Researcher: The target is a bacterial DUF1064 domain-containing protein.

Target sequence: MSKYFNVKTELHGVTFASQKEAGRYQELLWMQRAGFVRNIELQPRYDLVVNGKKCGFYKADFRYEDAKTGNAVVEDVKNENTRTAVFALKKKLVKALYDIDIVEVY

Starting minibinder sequence: SEAGRYARELKIAEKLVKLMIEFIMNDDLVSQRRLVREMRKYSREDTERFVRMVRPRVVAVMLELIPYMQGVIAELDATGEDGQ

A model of the two together, with the target as the first chain:
Amino acid sequence: MSKYFNVKTELHGVTFASQKEAGRYQELLWMQRAGFVRNIELQPRYDLVVNGKKCGFYKADFRYEDAKTGNAVVEDVKNENTRTAVFALKKKLVKALYDIDIVEVY
Amino acid sequence: SEAGRYARELKIAEKLVKLMIEFIMNDDLVSQRRLVREMRKYSREDTERFVRMVRPRVVAVMLELIPYMQGVIAELDATGEDGQ
Repeated sequence: MSKYFNVKTELHGVTFASQKEAGRYQELLWMQRAGFVRNIELQPRYDLVVNGKKCGFYKADFRYEDAKTGNAVVEDVKNENTRTAVFALKKKLVKALYDIDIVEVY
Repeated sequence: SEAGRYARELKIAEKLVKLMIEFIMNDDLVSQRRLVREMRKYSREDTERFVRMVRPRVVAVMLELIPYMQGVIAELDATGEDGQ
């Protein structure tokens, strides 16, 4: 049984990015009803451990299971202005630490 | 002592890598400025040496970040922005 967390949204320019995330969540719910995904998780957290010490955490926008393969999919909702050299390093870092390929959603 | 020096340098390295991870993950001005302030304390050569002290899995990513941040620092220096 999956568990959903409500995310409070504040008004202002940041609200538009939250609207994009809400839109993606709606799409994931439709996909779940159609049987393409399951176990949708909001704001999943991955602790970052280096040399046995917790150095922080990575928080994605969504995690779910692909119903066909059973594989976990981890998504970050982005726009084209955030496809940067730093984001490329983020994908490499997450892959190195967790063997996860971050999926960009625009 | 040698052991004391090693312990101090390891703490420096862990702080640097933590700030680097925070910047990579957040990619925002606050985390960038924190990393800039710390990286200004060391030469590129020392920063690379400290990064290599931590964990092999992430070293390659951190080494890629160093020239990127040196460019950021150079731009801040050229515009007179001190990251205050």

Modeller: Every structure here is computed, and every statement about binding is inferred from those structures, with nothing measured.

Researcher: What happens with Leu65→Tyr? In the starting design, this leucine in the binder's fourth helix rests against the target's Leu89.

Modeller: Predicted binding is sharply reduced, and the mutant has no reliable placement on the target. A rigid aromatic ring with a hydroxyl may fit poorly where two leucines met, though there are no trustworthy contacts to confirm that. The starting sequence remains the working design.

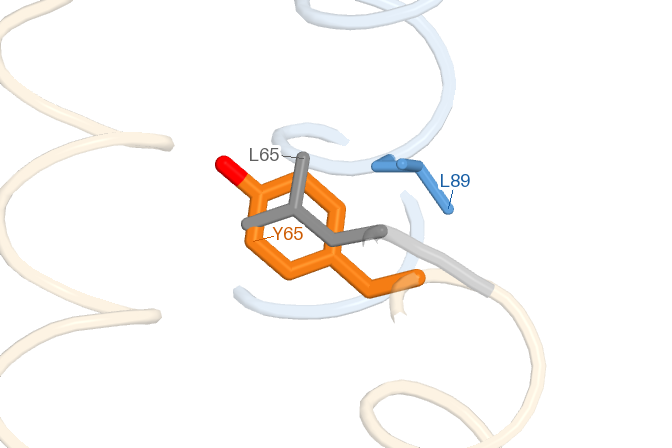
Binder Leu65→Tyr beside target Leu89, with the old side chain in gray, the new one in orange and the target in blue. In every panel, a dashed line is a polar contact in that particular model; only those that persist from model to model count as bonds in the text.

Researcher: Ile24, in the binder's first helix, lies against the target's Leu89, Lys90 and Leu93. What about Ile24→Phe?

Modeller: Predicted affinity is far lower, and the binding geometry becomes uncertain. Phenylalanine is still hydrophobic, so size or shape is the likelier problem. Its ring may not fit against this stretch of target helix.

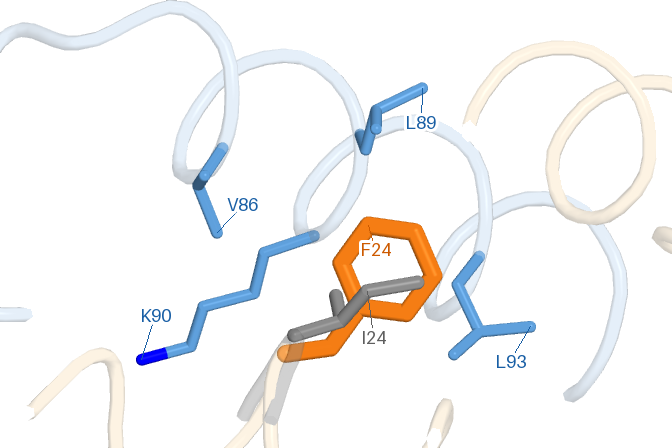
Ile24→Phe, overlaid on the earlier design's pose, with target Val86, Leu89, Lys90 and Leu93.

Researcher: And Ile24→Thr, facing those same target residues?

Modeller: Predicted binding is essentially unchanged. Threonine keeps the contacts with Leu89, Lys90 and Leu93, although the binder's Glu14 no longer fits snugly against target Lys53. Threonine branches at its beta carbon as isoleucine does, which suggests that a compact, branched shape suffices even with a hydroxyl. The working design keeps Ile24.

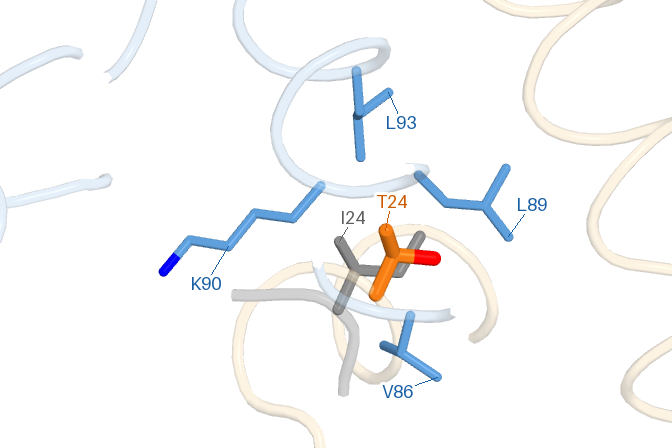
Ile24→Thr with target Val86, Leu89, Lys90 and Leu93.

Researcher: How does Ile24→Gln compare?

Modeller: It is expected to reduce affinity greatly, and no dependable complex emerges. Glutamine reaches farther and would bring a polar amide up against the target's leucines. Taken together, these replacements suggest that position 24 needs a short, beta-branched side chain.

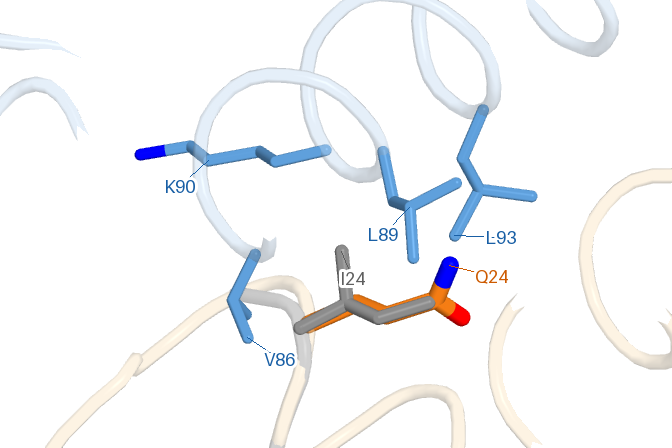
Ile24→Gln with target Val86, Leu89, Lys90 and Leu93.

Researcher: Glu14, in the binder's first helix, leans on target Lys53 and forms a salt bridge with it. What does Glu14→Leu do?

Modeller: Predicted binding is improved, and Leu14 enters the working design. The salt bridge is gone, and the leucine settles against Asn51 in a target loop. An exposed salt bridge often contributes little because water competes for both charges, so covering part of the loop may be worth more. Leucine also favors a helix.

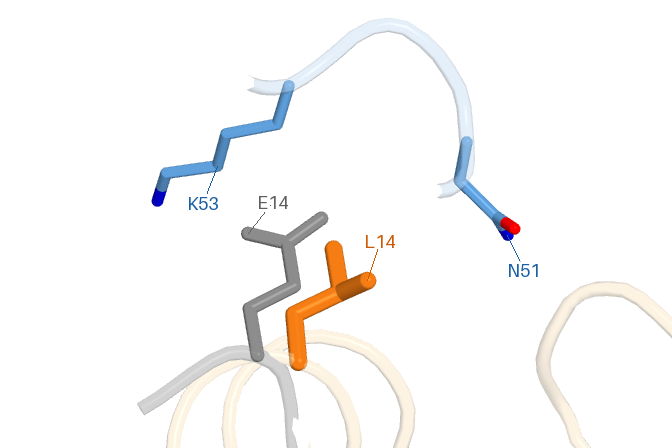
Glu14→Leu with target Asn51 and Lys53.

Researcher: The binder's Arg55 sits in a loop. It hydrogen-bonds to the backbone of target Val49, and its own backbone bonds to Asn51. What follows from Arg55→Asp?

Modeller: Predicted affinity is higher, so Asp55 is carried forward. The backbone bond to Asn51 survives and the bond to Val49 disappears. Binder Arg57 trades a hydrogen bond to the backbone of target Ala96 for contact with Leu97, while binder Val58 leaves target Val50. These shifts don't clearly explain the gain. A negative charge might suit this lysine-rich surface, or aspartate might steady the start of the fourth helix.

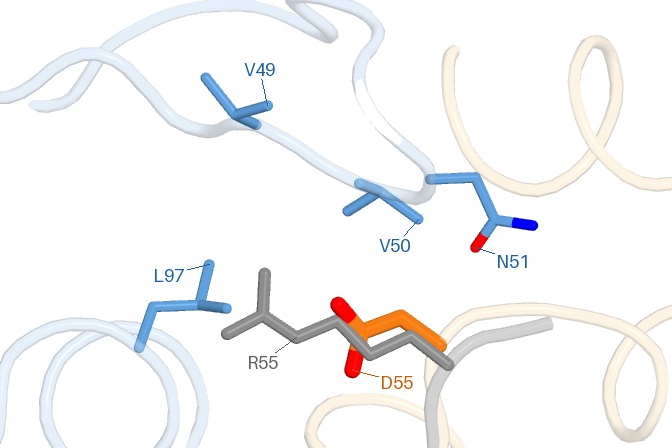
Arg55→Asp with target Val49, Val50, Asn51 and Leu97.

Researcher: Next is Asp27→Thr, in the loop after the binder's first helix. In the working design, the aspartate touches target Val86.

Modeller: The replacement is expected to reduce affinity severely, and the binder's position can't be established with confidence. The Val86 contact hardly accounts for so large an effect. Aspartate often shapes turns and caps helices, so it may be holding the binder's own structure together here.

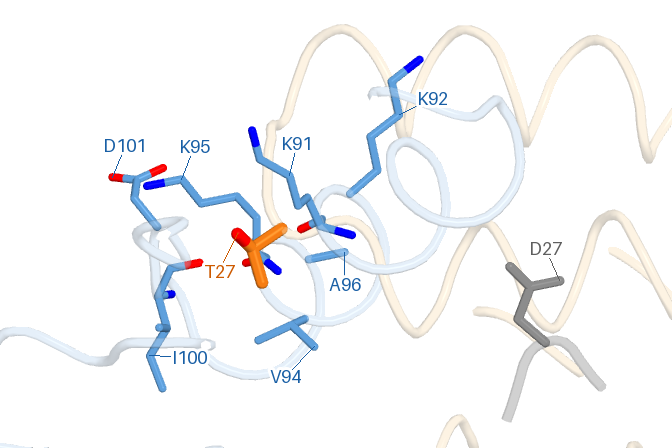
Asp27→Thr, overlaid on the earlier design's pose, with target Lys91, Lys92, Val94, Lys95, Ala96, Ile100 and Asp101.

Researcher: Val58, in the binder's fourth helix, meets the target's Leu93 and Leu97. How does Val58→Ile fare?

Modeller: Predicted binding is reduced. Isoleucine keeps both leucines and also reaches target Val50, but binder Asp55 loses its backbone bond to Asn51 and Arg57 comes off Leu97. The extra carbon probably nudges these neighbors out of place, costing more than the added contact returns. Val58 stays.

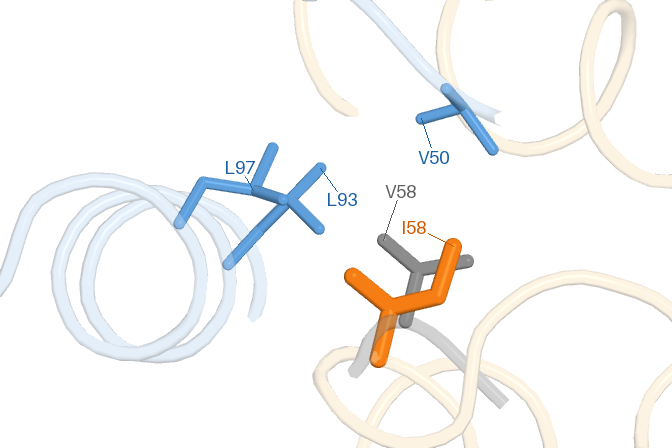
Val58→Ile with target Val50, Leu93 and Leu97.

Researcher: What about Met25→Gln? This methionine in the binder's first helix nestles among the target's Leu48, Tyr58, Lys90 and Leu93.

Modeller: The mutant has lower predicted affinity. Glutamine lies against target Phe57 and Tyr58, giving up Leu48, Lys90 and Leu93. Binder Asp27 gains a hydrogen bond to Thr84 and Asp55 meets Val50, but Leu14 and Asp55 both lose hold of Asn51. Methionine's flexible, nonpolar chain seems to span the gap between the target's strands and helix, where an amide of similar length is poorly suited.

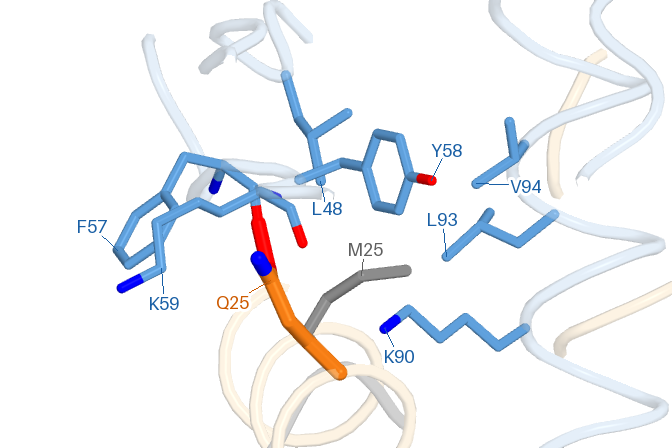
Met25→Gln with target Leu48, Phe57, Tyr58, Lys59, Lys90, Leu93 and Val94.

Researcher: One helical turn earlier, the binder's Ile21 contacts target Leu48, Cys55 and Leu93. What is the prediction for Ile21→Lys?

Modeller: Predicted binding is greatly reduced. Lysine only grazes Val50, Cys55 and Leu93. Binder Asp27 picks up the bond to Thr84, but the Asp55 bond to Asn51 and the Arg57 contact with Leu97 are lost. Burying a charge in this hydrophobic patch is likely costly, so the working design retains isoleucine.

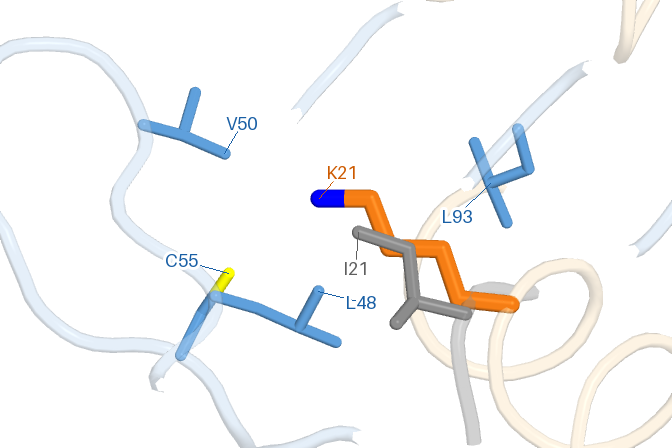
Ile21→Lys with target Leu48, Val50, Cys55 and Leu93.

Researcher: Consider Leu14→Met, Lys18→Ser, Asp55→Phe and Val61→Ile together. Binder Leu14 and the Asp55 backbone engage target Asn51, Lys18 in the first helix touches Cys55, and Val61 in the fourth meets Leu89, Lys92 and Leu93.

Modeller: Predicted affinity is lower for the combination, which is not kept. The binder adopts a different pose, with Phe55 against target Trp30 and no persistent target contact from Met14, Ser18 or Ile61. Altering several interface positions at once may have destabilized the original arrangement, but no single replacement can be blamed.

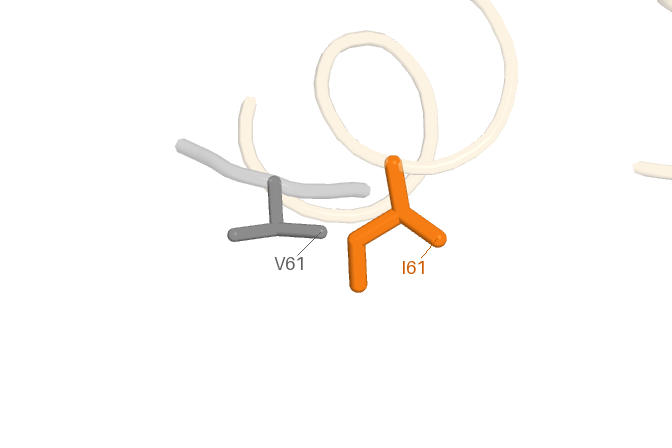
Val61→Ile, with the old binder overlaid on the new pose and no target residue near enough to draw.

Researcher: Another mutant combines Val30→Ala, Ala60→Pro, Val61→Ala and Leu65→Met. Binder Val30, in the second helix, and Ala60, in the fourth, have no lasting target contact. Val61 meets Leu89, Lys92 and Leu93, and Leu65 meets Leu89.

Modeller: This set is expected to enhance affinity, and all four replacements join the working design. Ala30 and Pro60 still make no regular contact with the target. Ala61 touches only Leu93, and Met65 just brushes Leu89. Binder Val58 regains target Val50, while Ile21 loses Leu93. The fourth helix may seat itself a little differently, but the contacts don't explain the improvement, and the credit belongs to the set as a whole.

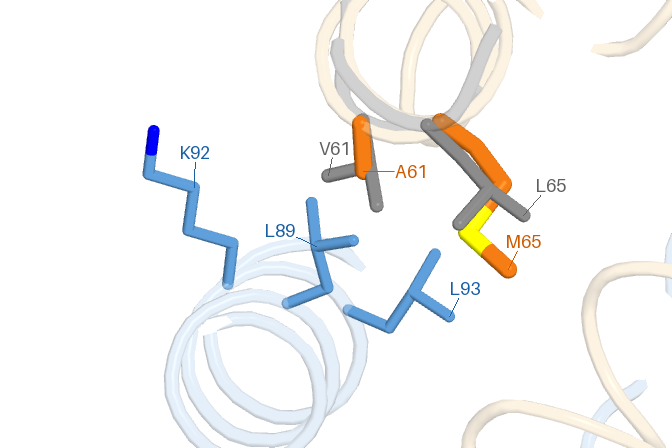
Val61→Ala and Leu65→Met with target Leu89, Lys92 and Leu93.

Researcher: With the binder's Ala61 now touching just Leu93 on the target, what does Ala61→Tyr do?

Modeller: It leaves predicted affinity about the same. Tyrosine extends across Leu89, Lys92 and Leu93, while binder Glu64 loses its close fit against Lys92. The gain and loss may cancel. Position 61 apparently has room for either a small or a large side chain, and alanine stays.

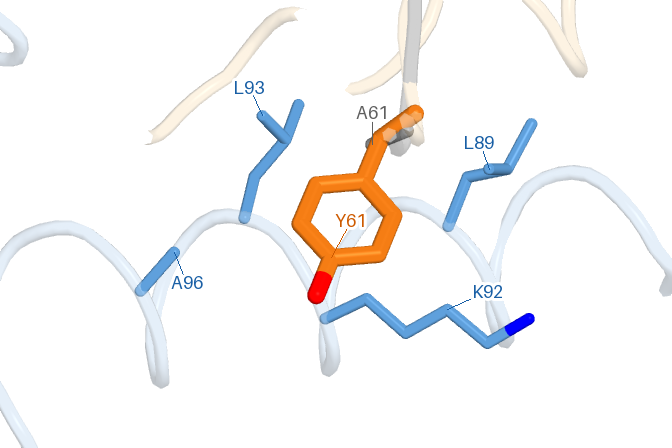
Ala61→Tyr with target Leu89, Lys92, Leu93 and Ala96.

Researcher: Met53, in the binder's third helix, makes only glancing contact with target Asn51. What about Met53→Lys?

Modeller: Predicted binding is effectively unchanged. Lysine skims Asn51 just as lightly, and its charge can probably remain in water at this edge of the interface. The working design keeps methionine.

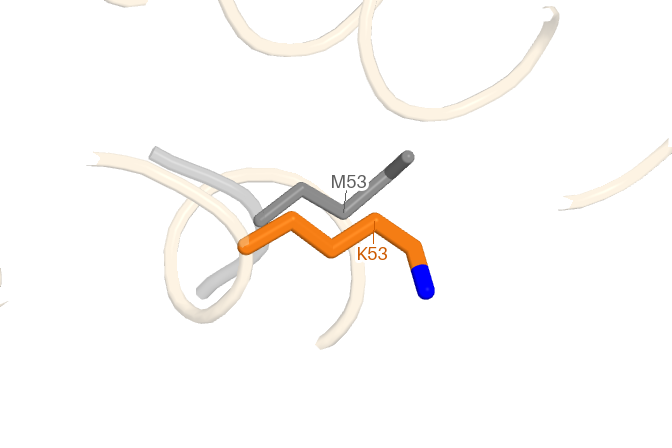
Met53→Lys, with no target residue near enough to draw.

Researcher: The binder's Val58 now sits against target Val50, Leu93 and Leu97. How does Val58→His turn out?

Modeller: Predicted affinity is much lower. Histidine makes only faint contact with those residues, binder Ile21 loses Cys55, and Asp55 loses its backbone bond to Asn51. A polar ring seems to match this hydrophobic site badly. Since isoleucine also lowers predicted affinity, the space is probably close to valine's size.

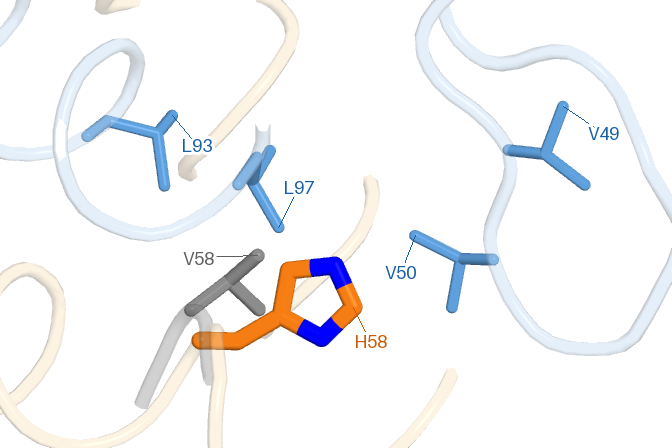
Val58→His with target Val49, Val50, Leu93 and Leu97.

Researcher: Take Leu14→Glu, Glu22→Asp, Arg57→Lys and Gln70→Ala together. In the binder's first helix, Leu14 rests on target Asn51 and Glu22 grazes Cys55. In the fourth, Arg57 lies against Leu97 and Gln70 has no consistent target contact.

Modeller: Together they are expected to reduce affinity. Glu14 restores the contact and salt bridge with Lys53 and hydrogen-bonds to Asn51. Asp22 still grazes Cys55, Lys57 leaves Leu97 and only brushes Ala96, and Ala70 stays clear of the target. Binder Ile21 also loses Leu48. The new polar bonds may not repay the lost hydrophobic contact. That agrees with the earlier preference for Leu14, though this mutant can't separate the individual effects.

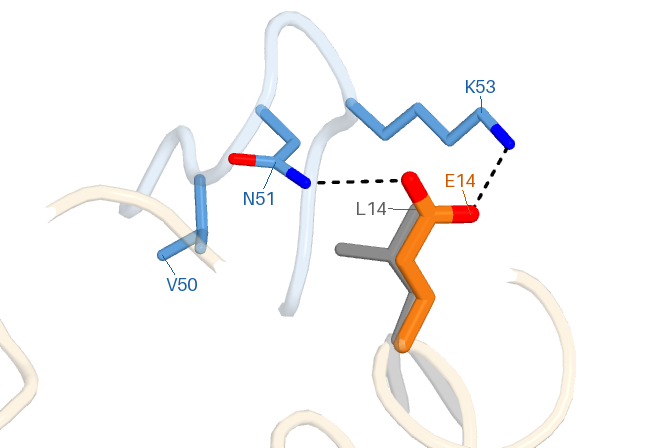
Leu14→Glu with target Val50, Asn51 and Lys53.

Researcher: Which design is best overall, and what does this target want from a binder?

Modeller: The best is the working design carrying Glu14→Leu, Val30→Ala, Arg55→Asp, Ala60→Pro, Val61→Ala and Leu65→Met. Its predicted binding is far better than the starting design's, and its interface is modelled with confidence.

Final sequence: SEAGRYARELKIALKLVKLMIEFIMNDDLASQRRLVREMRKYSREDTERFVRMVDPRVVPAMLEMIPYMQGVIAELDATGEDGQ

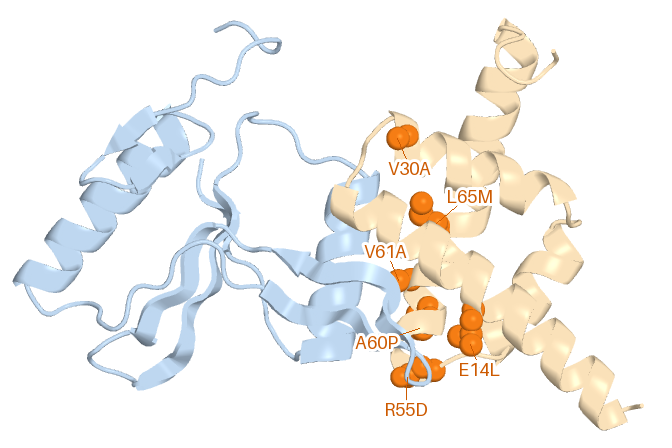
The final complex, with the target in pale blue, the binder in pale orange and side chains that differ from the start as orange spheres.

Modeller: The predictions favor closely fitted, mostly nonpolar side chains over the target's helix from Ala85 to Leu97 and its strand residues Leu48, Val50, Cys55 and Tyr58. On the binder, that means a hydrophobic Ile21, a compact beta-branched residue at 24, a flexible nonpolar Met25 and a small Val58. Binder Phe23, Met62 and Tyr68 also cover the target helix, and Glu64 pairs with Lys92, though these positions are untested.

Beside the target's Asn51 loop, the predictions prefer leucine at binder position 14 and aspartate at 55. They also favor keeping Asp27, while positions 53 and 61 appear more permissive. They argue against a charge at 21, an amide at 24 or 25, the rings tried at 24 and 65, and extra bulk at 58. An added contact or salt bridge is not enough to raise predicted affinity when neighboring residues lose their fit.